# Gripping a helical face of a MazG-like protein

How do you hold a surface that is charged at one end and greasy at the other? That was the problem posed by this site on a MazG-like family protein from Bacillota. Along one helical stretch, lysines and glutamates gave way to small residues and then to phenylalanines.

Target sequence: MQGPELDIARNIKAIEWLKTELTSSLAGLFKALFKGNTEGVMEALAVIVINSFLLAKRLGISYGRLELAIHNKMTGLLREKHPLEEWYGDLSSLREYTEIKRGD

Starting minibinder, 93 residues: NDFDDPTTPDGIENQIRRAGMRKLVGRLDELQAELAELRNAWWDMPLDASDGAVRESIRKMDTTMAKILGTVAPLAPGLAEEAAAKARVAARN

Computed backbone of the complex, before any changes:
């Protein structure tokens, strides 16, 4: 197998691998929530976030484009009276946190 | 405590719900182990494997992932019912 065919094959392998990891992490999240295992919840959430960015990259979405999409989505949700924003301001604080981390 | 008290209707309901949820967790453990084995076989498959081998491997992973999602789905309402039951016990105390 040569050049472009090898790249396509590796990309397919990575995409299918990431799909299994995301699915397993979702199962891990719900199991940890049932057990009240805070460390397990944190682990599952971290894996989901990491693999979401890796999957986006394998699909041709740069990390920066995904971050912009997340930012735009948060802005859109703020216009829709998001319930966690109404009760806690959580969406505003998350957006501010991510802007500070990027140097915005 | 009152949440688990088998002498009350609420305590019995909570014990039954938790037993069902533990069964679902056990099923997820089995399915995750199965998926990890399928994932490892997929990763180890030669890059020039036949189309048949590739499609069969993907089919197996897809089937197991669907089973996982179907097993996770009933956990969500079970968790919500458990939170509500705990709130009712706290309000009585």
């Amino acid at each position: 197998m040569q050049g472009p065919e090898l790249d396509i094959a590796r990309n397919i392998k990575a995409i299918e691998w990431l799909k299994t990891e995301l699915t397993s992490s979702l199962a891990g999240l719900f199991k940890a929530l049932f057990k009240g295992n805070t460390e397990g919840v944190m682990e599952a959430l971290a894996v989901i976030v990491i693999n979401s960015f890796l999957l986006a990259k394998r699909l041709g979405i740069s990390y920066g484009r995904l971050e912009l999409a997340i930012h735009n989505k948060m802005t859109g949700l703020l216009r829709e009276k998001h319930p966690l924003e109404e009760w806690y301001g959580d969406l505003s604080s998350l957006r501010e946190y991510t802007e500070i981390k990027r140097g915005d | 405590n009152d949440f688990d008290d088998p002498t009350t209707p609420d305590g019995i309901e909570n014990q039954i719900r938790r037993a069902g949820m533990r069964k679902l967790v056990g099923r997820l453990d089995e399915l995750q182990a199965e998926l990890a084995e399928l994932r490892n076989a997929w990763w180890d498959m030669p890059l020039d494997a036949s189309d048949g081998a590739v499609r069969e491997s993907i089919r197996k992973m897809d089937t197991t992932m669907a089973k996982i999602l179907g097993t996770v789905a009933p956990l969500a309402p079970g968790l919500a019912e458990e939170a509500a039951a705990k709130a009712r016990v706290a309000a009585r105390n």

Nothing was tested at the bench: all structures and effects on binding are a model's predictions.

The binder laid two helices along the site. Its first helix ran from the target's F34 to K13, a loop reached the target's N-terminal region, and its second helix ran back toward F30 and F34. Every mutation was in the binder, and each mutant was compared with the parent, the best design up to then.

## 1. M65L

M65L was predicted to destabilize the complex severely. In the second helix, methionine had rested against the target's K19, T20 and T23; with leucine, the model found no convincing arrangement of the partners. Both are hydrophobic, but leucine is shorter and branched, and perhaps could not follow that surface. The parent stayed.

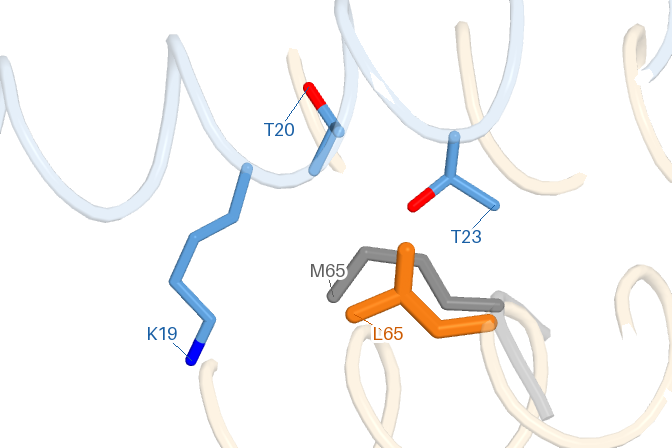
M65L beside target K19, T20 and T23, with the old side chain in gray, the new in orange and the target's residues in blue. Each close-up shows one of several predicted models, with close polar atoms joined by dashes; the discussion ignores those that don't recur across predictions.

## 2. L28I/Q32H

By the model, L28I/Q32H was far less likely to bind, and it was dropped. In the first helix, L28 had covered the target's A27 and K31, while Q32 hydrogen-bonded to target S24 and K31. The mutant could not be placed reliably. Isoleucine branches nearer the backbone and histidine lacks glutamine's flexible reach, so either might have spoiled the fit.

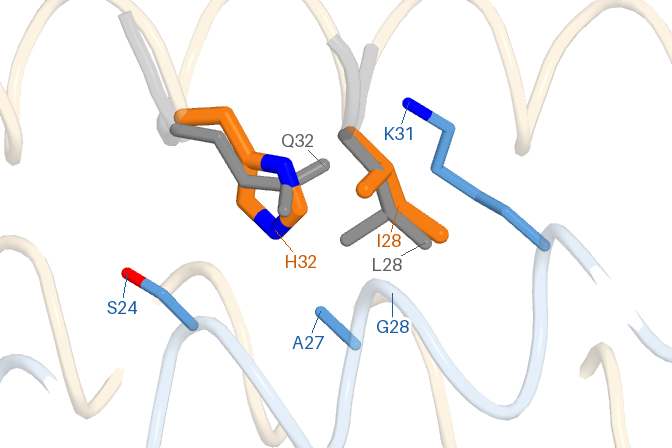
Q32H and L28I with target S24, A27, G28 and K31.

## 3. R18Y/L69P

R18Y/L69P was predicted to weaken binding sharply. R18 had leaned on the target's F34, and L69 on its T23, but the mutant's docking was uncertain. Proline has no backbone NH to donate and may have disrupted the second helix, although its effect was not separated from the tyrosine's. Neither was kept.

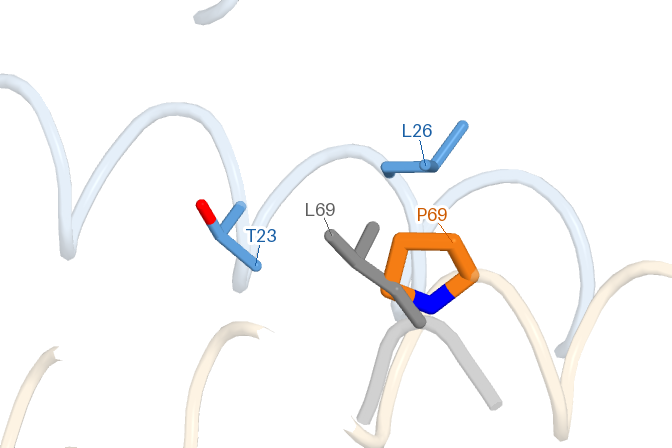
L69P near target T23 and L26.

## 4. G20K/L47D

The model judged G20K/L47D less likely to bind, so the parent stood. Binder position 20 made no lasting target contact with either residue. In the loop, L47 had nestled among the target's M1, L6, A9, R10 and K13, whereas aspartate only grazed M1 and L6. Lost hydrophobic contact was one possible cause, but the lysine could also have contributed.

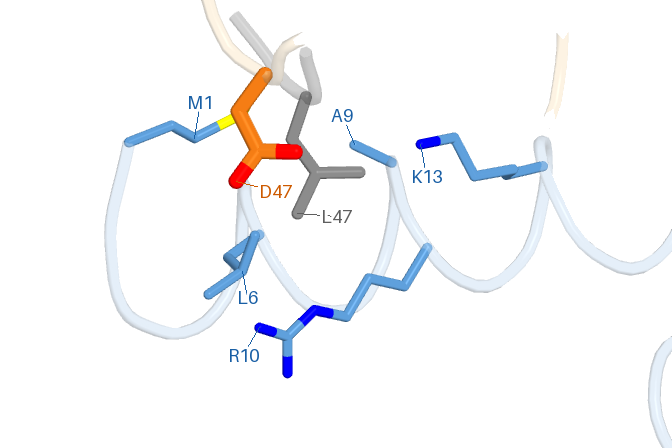
L47D among target M1, L6, A9, R10 and K13.

## 5. I58V

I58V was predicted to weaken binding and was set aside. Isoleucine in the second helix had lain against the target's E16, which valine, one carbon shorter, hardly reached. Even glutamate has a nonpolar stem, and covering it apparently mattered.

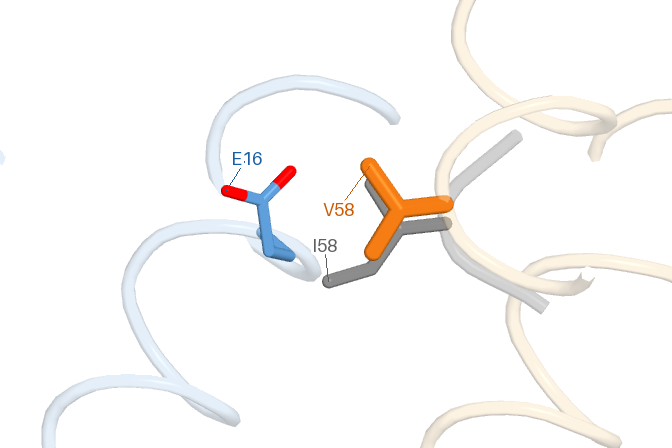
I58V next to target E16.

## 6. L28I/M61Y

For L28I/M61Y, the prediction was a strongly destabilized complex, and the parent remained. L28 had met the target's A27 and K31, and M61 its T20; afterward, no binding geometry was trustworthy. Suspicion fell on L28I, shared with mutant 2, though it never appeared alone.

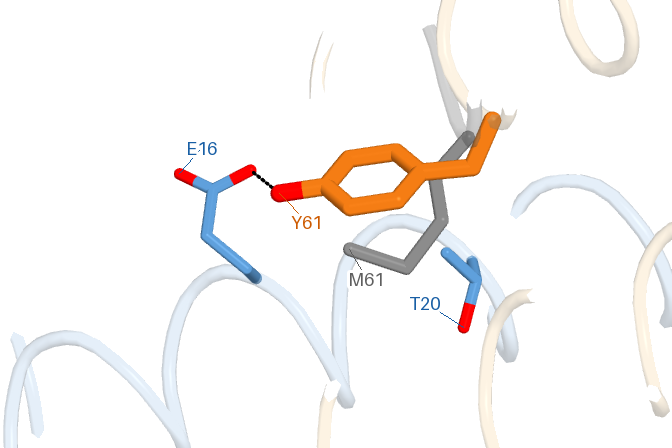
M61Y with target E16 and T20.

## 7. R39H/D44N

R39H/D44N was predicted to stabilize the complex and became the parent. Arginine, late in the first helix, had contacted the target's W17 and T20 and formed a salt bridge with its E21. Histidine gave up that bridge but hydrogen-bonded to W17 and T20 while still touching E21. Position 44 only brushed target K13, before and after. The gain might have come from the new hydrogen bonds or from removing a negative charge.

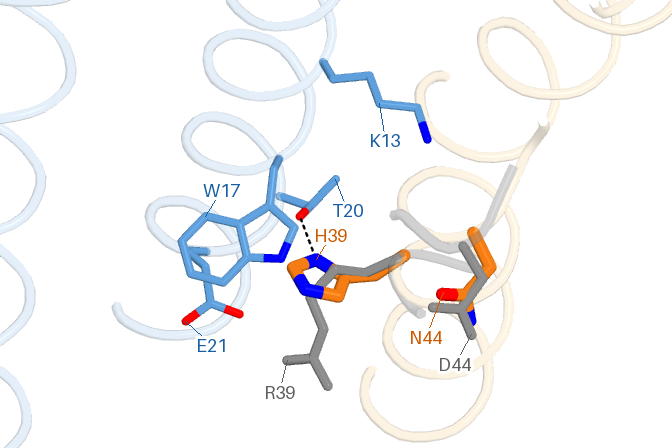
R39H and D44N with target K13, W17, T20 and E21.

## 8. Q32L/L79Y

Binding was predicted to be much weaker with Q32L/L79Y, which went no further. Leucine's side chain could not supply Q32's hydrogen bonds to target S24 and K31. Tyrosine brought bulk and a hydroxyl to where L79 had fitted against target F30, L33 and F34. Either could explain why the model settled on no clear complex.

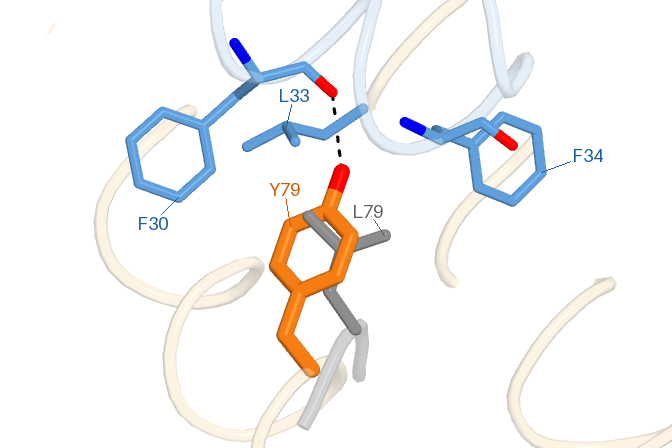
L79Y beside target F30, L33 and F34.

## 9. L28Y

L28Y alone made the design far less likely to bind, by the model, and was discarded. Leucine had sat against the target's A27 and K31; with tyrosine, the binder had no dependable placement. A small alanine lets a neighboring helix come close, probably leaving too little room for a ring.

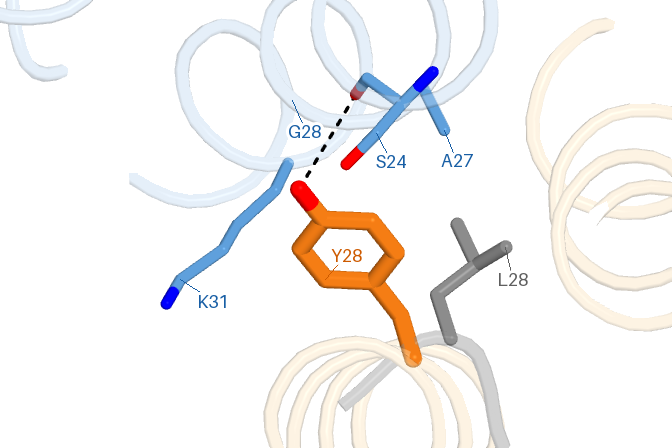
L28Y facing target S24, A27, G28 and K31.

## 10. N44Y/M65E

N44Y/M65E was predicted to destabilize the complex, leaving the parent in place. Position 44 still only skimmed target K13. E65 kept contact with target T20 and T23 and hydrogen-bonded to T20's backbone, but lost methionine's contact with target K19, which now paired with binder D62. Evidently, added polar bonds did not guarantee a gain. Still, the model could place this mutant, unlike M65L, perhaps because glutamate shares methionine's slender stem.

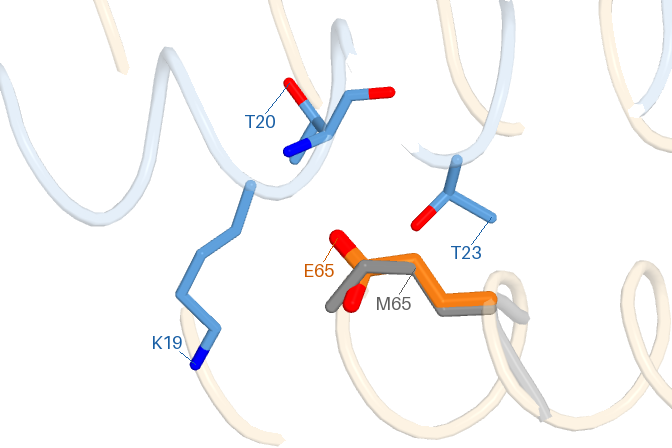
M65E against target K19, T20 and T23.

## 11. R22N/V72L

The model predicted a large weakening of binding for R22N/V72L, and the pair was abandoned. N22 still touched target F34, and L72 added target L26 to valine's contacts with A27 and F30. Elsewhere, however, binder R18, L28 and L69 lost touch with target F34, A27 and T23, respectively. The larger leucine may have propped the helices away, though R22N could have played a part.

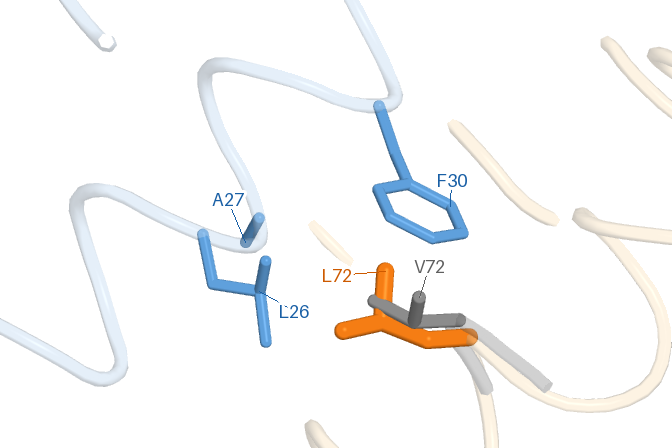
V72L with target L26, A27 and F30.

## 12. G20P

G20P was predicted to destabilize the complex greatly and was not retained. This glycine had no persistent target contact, yet proline left the binding mode unresolved. Presumably it distorted the first helix, just ahead of the residues surrounding the target's F34.

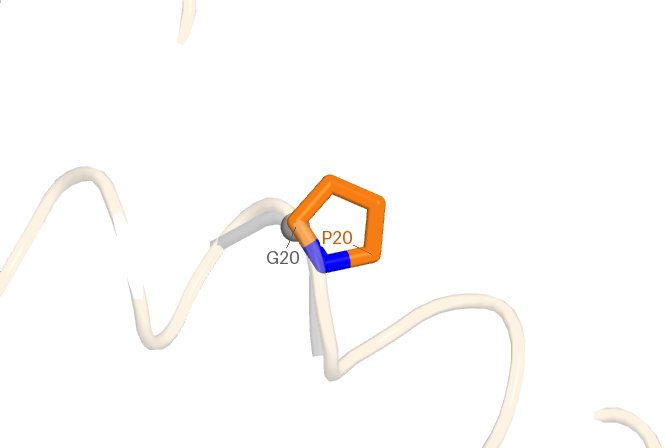
G20P, with no target residue close enough to be drawn.

## 13. P74K/P77K

P74K/P77K was more likely to bind, by the model, and took over as parent. Neither second-helix position held the target steadily, before or after. Binder R18 gained a hydrogen bond to target F34's backbone, while binder L79 lost contact with target L33. Replacing prolines may have made the helix more regular, though added positive charge was another possible explanation.

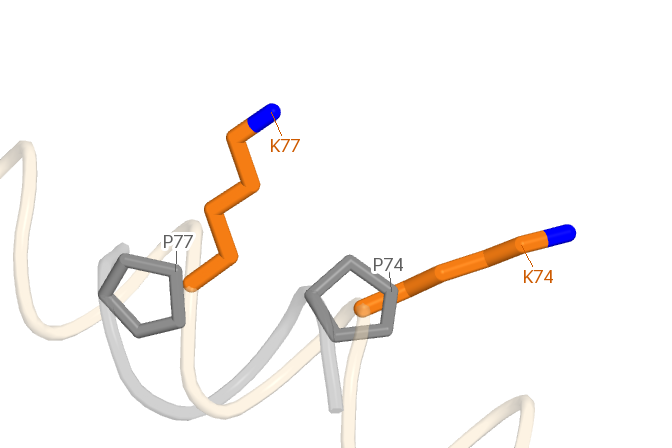
P74K and P77K, with no target residue near enough to be drawn.

## 14. M61Y/I68V

Weaker binding was predicted for M61Y/I68V, so the parent held. Both positions kept their target partners, T20 and T23, respectively. Binder M65 lost target K19, suggesting a shifted second helix; binder V72's new contact with target L26, and D62's separation from the like-charged target E16, apparently did not compensate. M61Y permitted docking here, adding to the suspicion of L28I in mutant 6, although the parents differed.

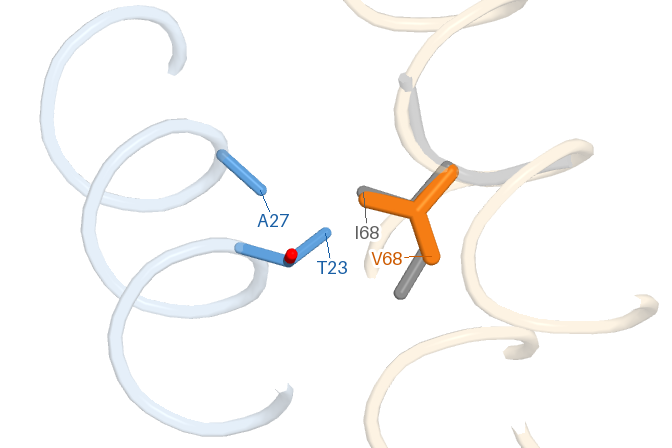
I68V near target T23 and A27.

## 15. M45Q/L47D

M45Q/L47D left predicted binding essentially unchanged and was not adopted. Loop position 45 hydrogen-bonded to target K13 through its backbone, which glutamine preserved. D47 made only glancing contacts, and binder H39 lost its hydrogen bonds to target W17 and T20. In this parent, L47 had engaged only target M1 and K13, so perhaps there was less to lose than in mutant 4.

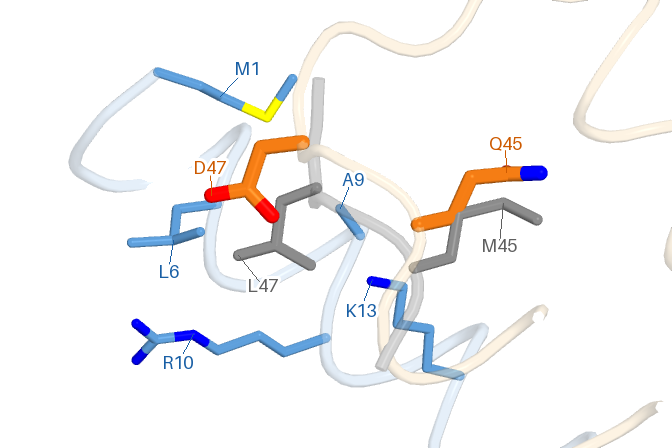
L47D and M45Q with target M1, L6, A9, R10 and K13.

## 16. H39R

H39R was predicted to strengthen binding, and it became the parent. The returning arginine lost histidine's hydrogen bond to target W17 but still lay against that ring, restored the salt bridge with target E21, and hydrogen-bonded to target T20's side chain and backbone. Binder L47 also regained target A9. Arginine's length and charge seemed to suit this spot, hinting that D44N had driven mutant 7's gain, though the intervening lysines left that uncertain.

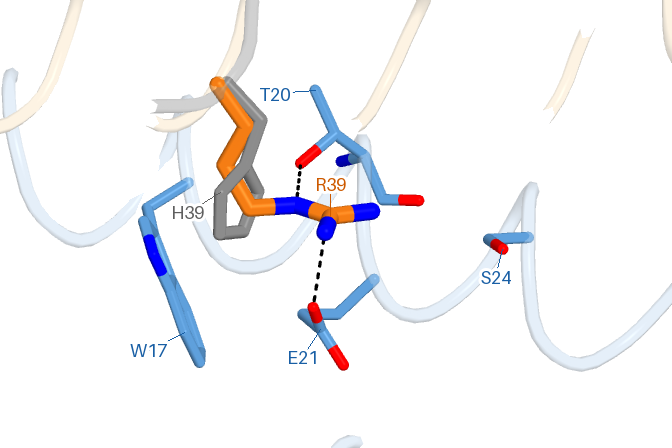
H39R among target W17, T20, E21 and S24.

## 17. Q32S/I68R

With Q32S/I68R, the model considered binding far less likely, and the parent was kept. Serine was probably too short for glutamine's bonds to target S24 and K31, while arginine put a long, charged chain where I68 had met target T23. No credible docking emerged, and the blame could not be divided.

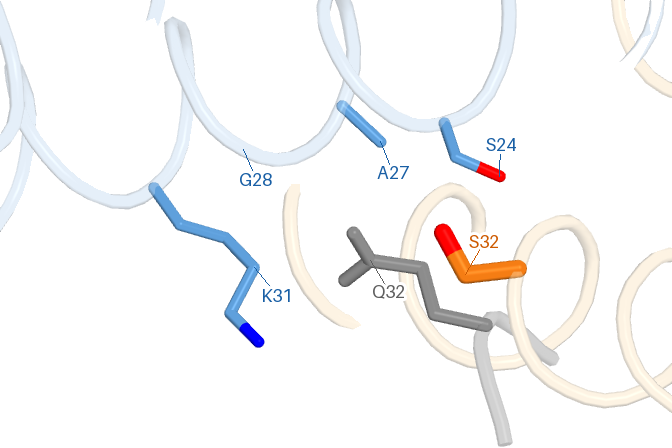
Q32S facing target S24, A27, G28 and K31.

## What this target wanted

The best design was mutant 16, which differed from the start by D44N/P74K/P77K. It had a confidently modelled interface and was predicted to bind much more strongly.

Final sequence: NDFDDPTTPDGIENQIRRAGMRKLVGRLDELQAELAELRNAWWNMPLDASDGAVRESIRKMDTTMAKILGTVAKLAKGLAEEAAAKARVAARN

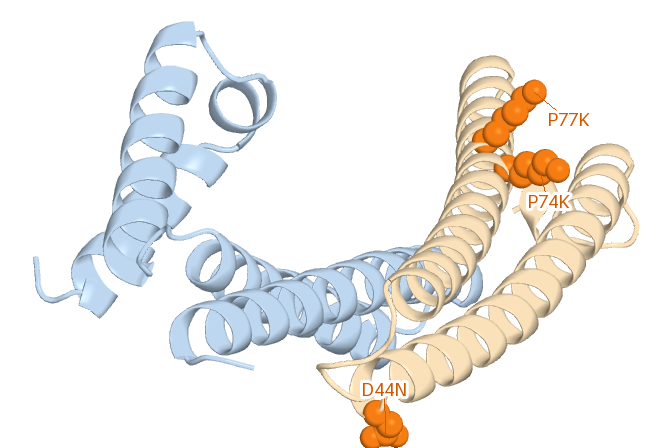
The final complex, with the target pale blue, the binder pale orange and side chains that differ from the start as orange spheres.

The predictions favored preserving a closely fitted hydrophobic strip: binder L28 against target A27 and K31, I58 over target E16, and flexible M65 across target K19, T20 and T23. With less direct evidence, they supported keeping the binder's aliphatic M61, I68, L69, V72 and L79, which lined the target from T20 to F34.

Among polar residues, they favored binder R39 pairing with target E21, and Q32 linking target S24 and K31, although Q32 was only ever changed alongside another position. Binder D29's salt bridge to target K31, and W42 and W43 around target K13, persisted but were never varied.

The model argued against extra bulk near target A27, shortening or branching the close-fitting side chains at binder positions 58 and 65, and putting proline into the helices. All the retained changes lay at the edge of the interface or outside it, so the predictions favored keeping the contacting side chains and refining the helices that carried them.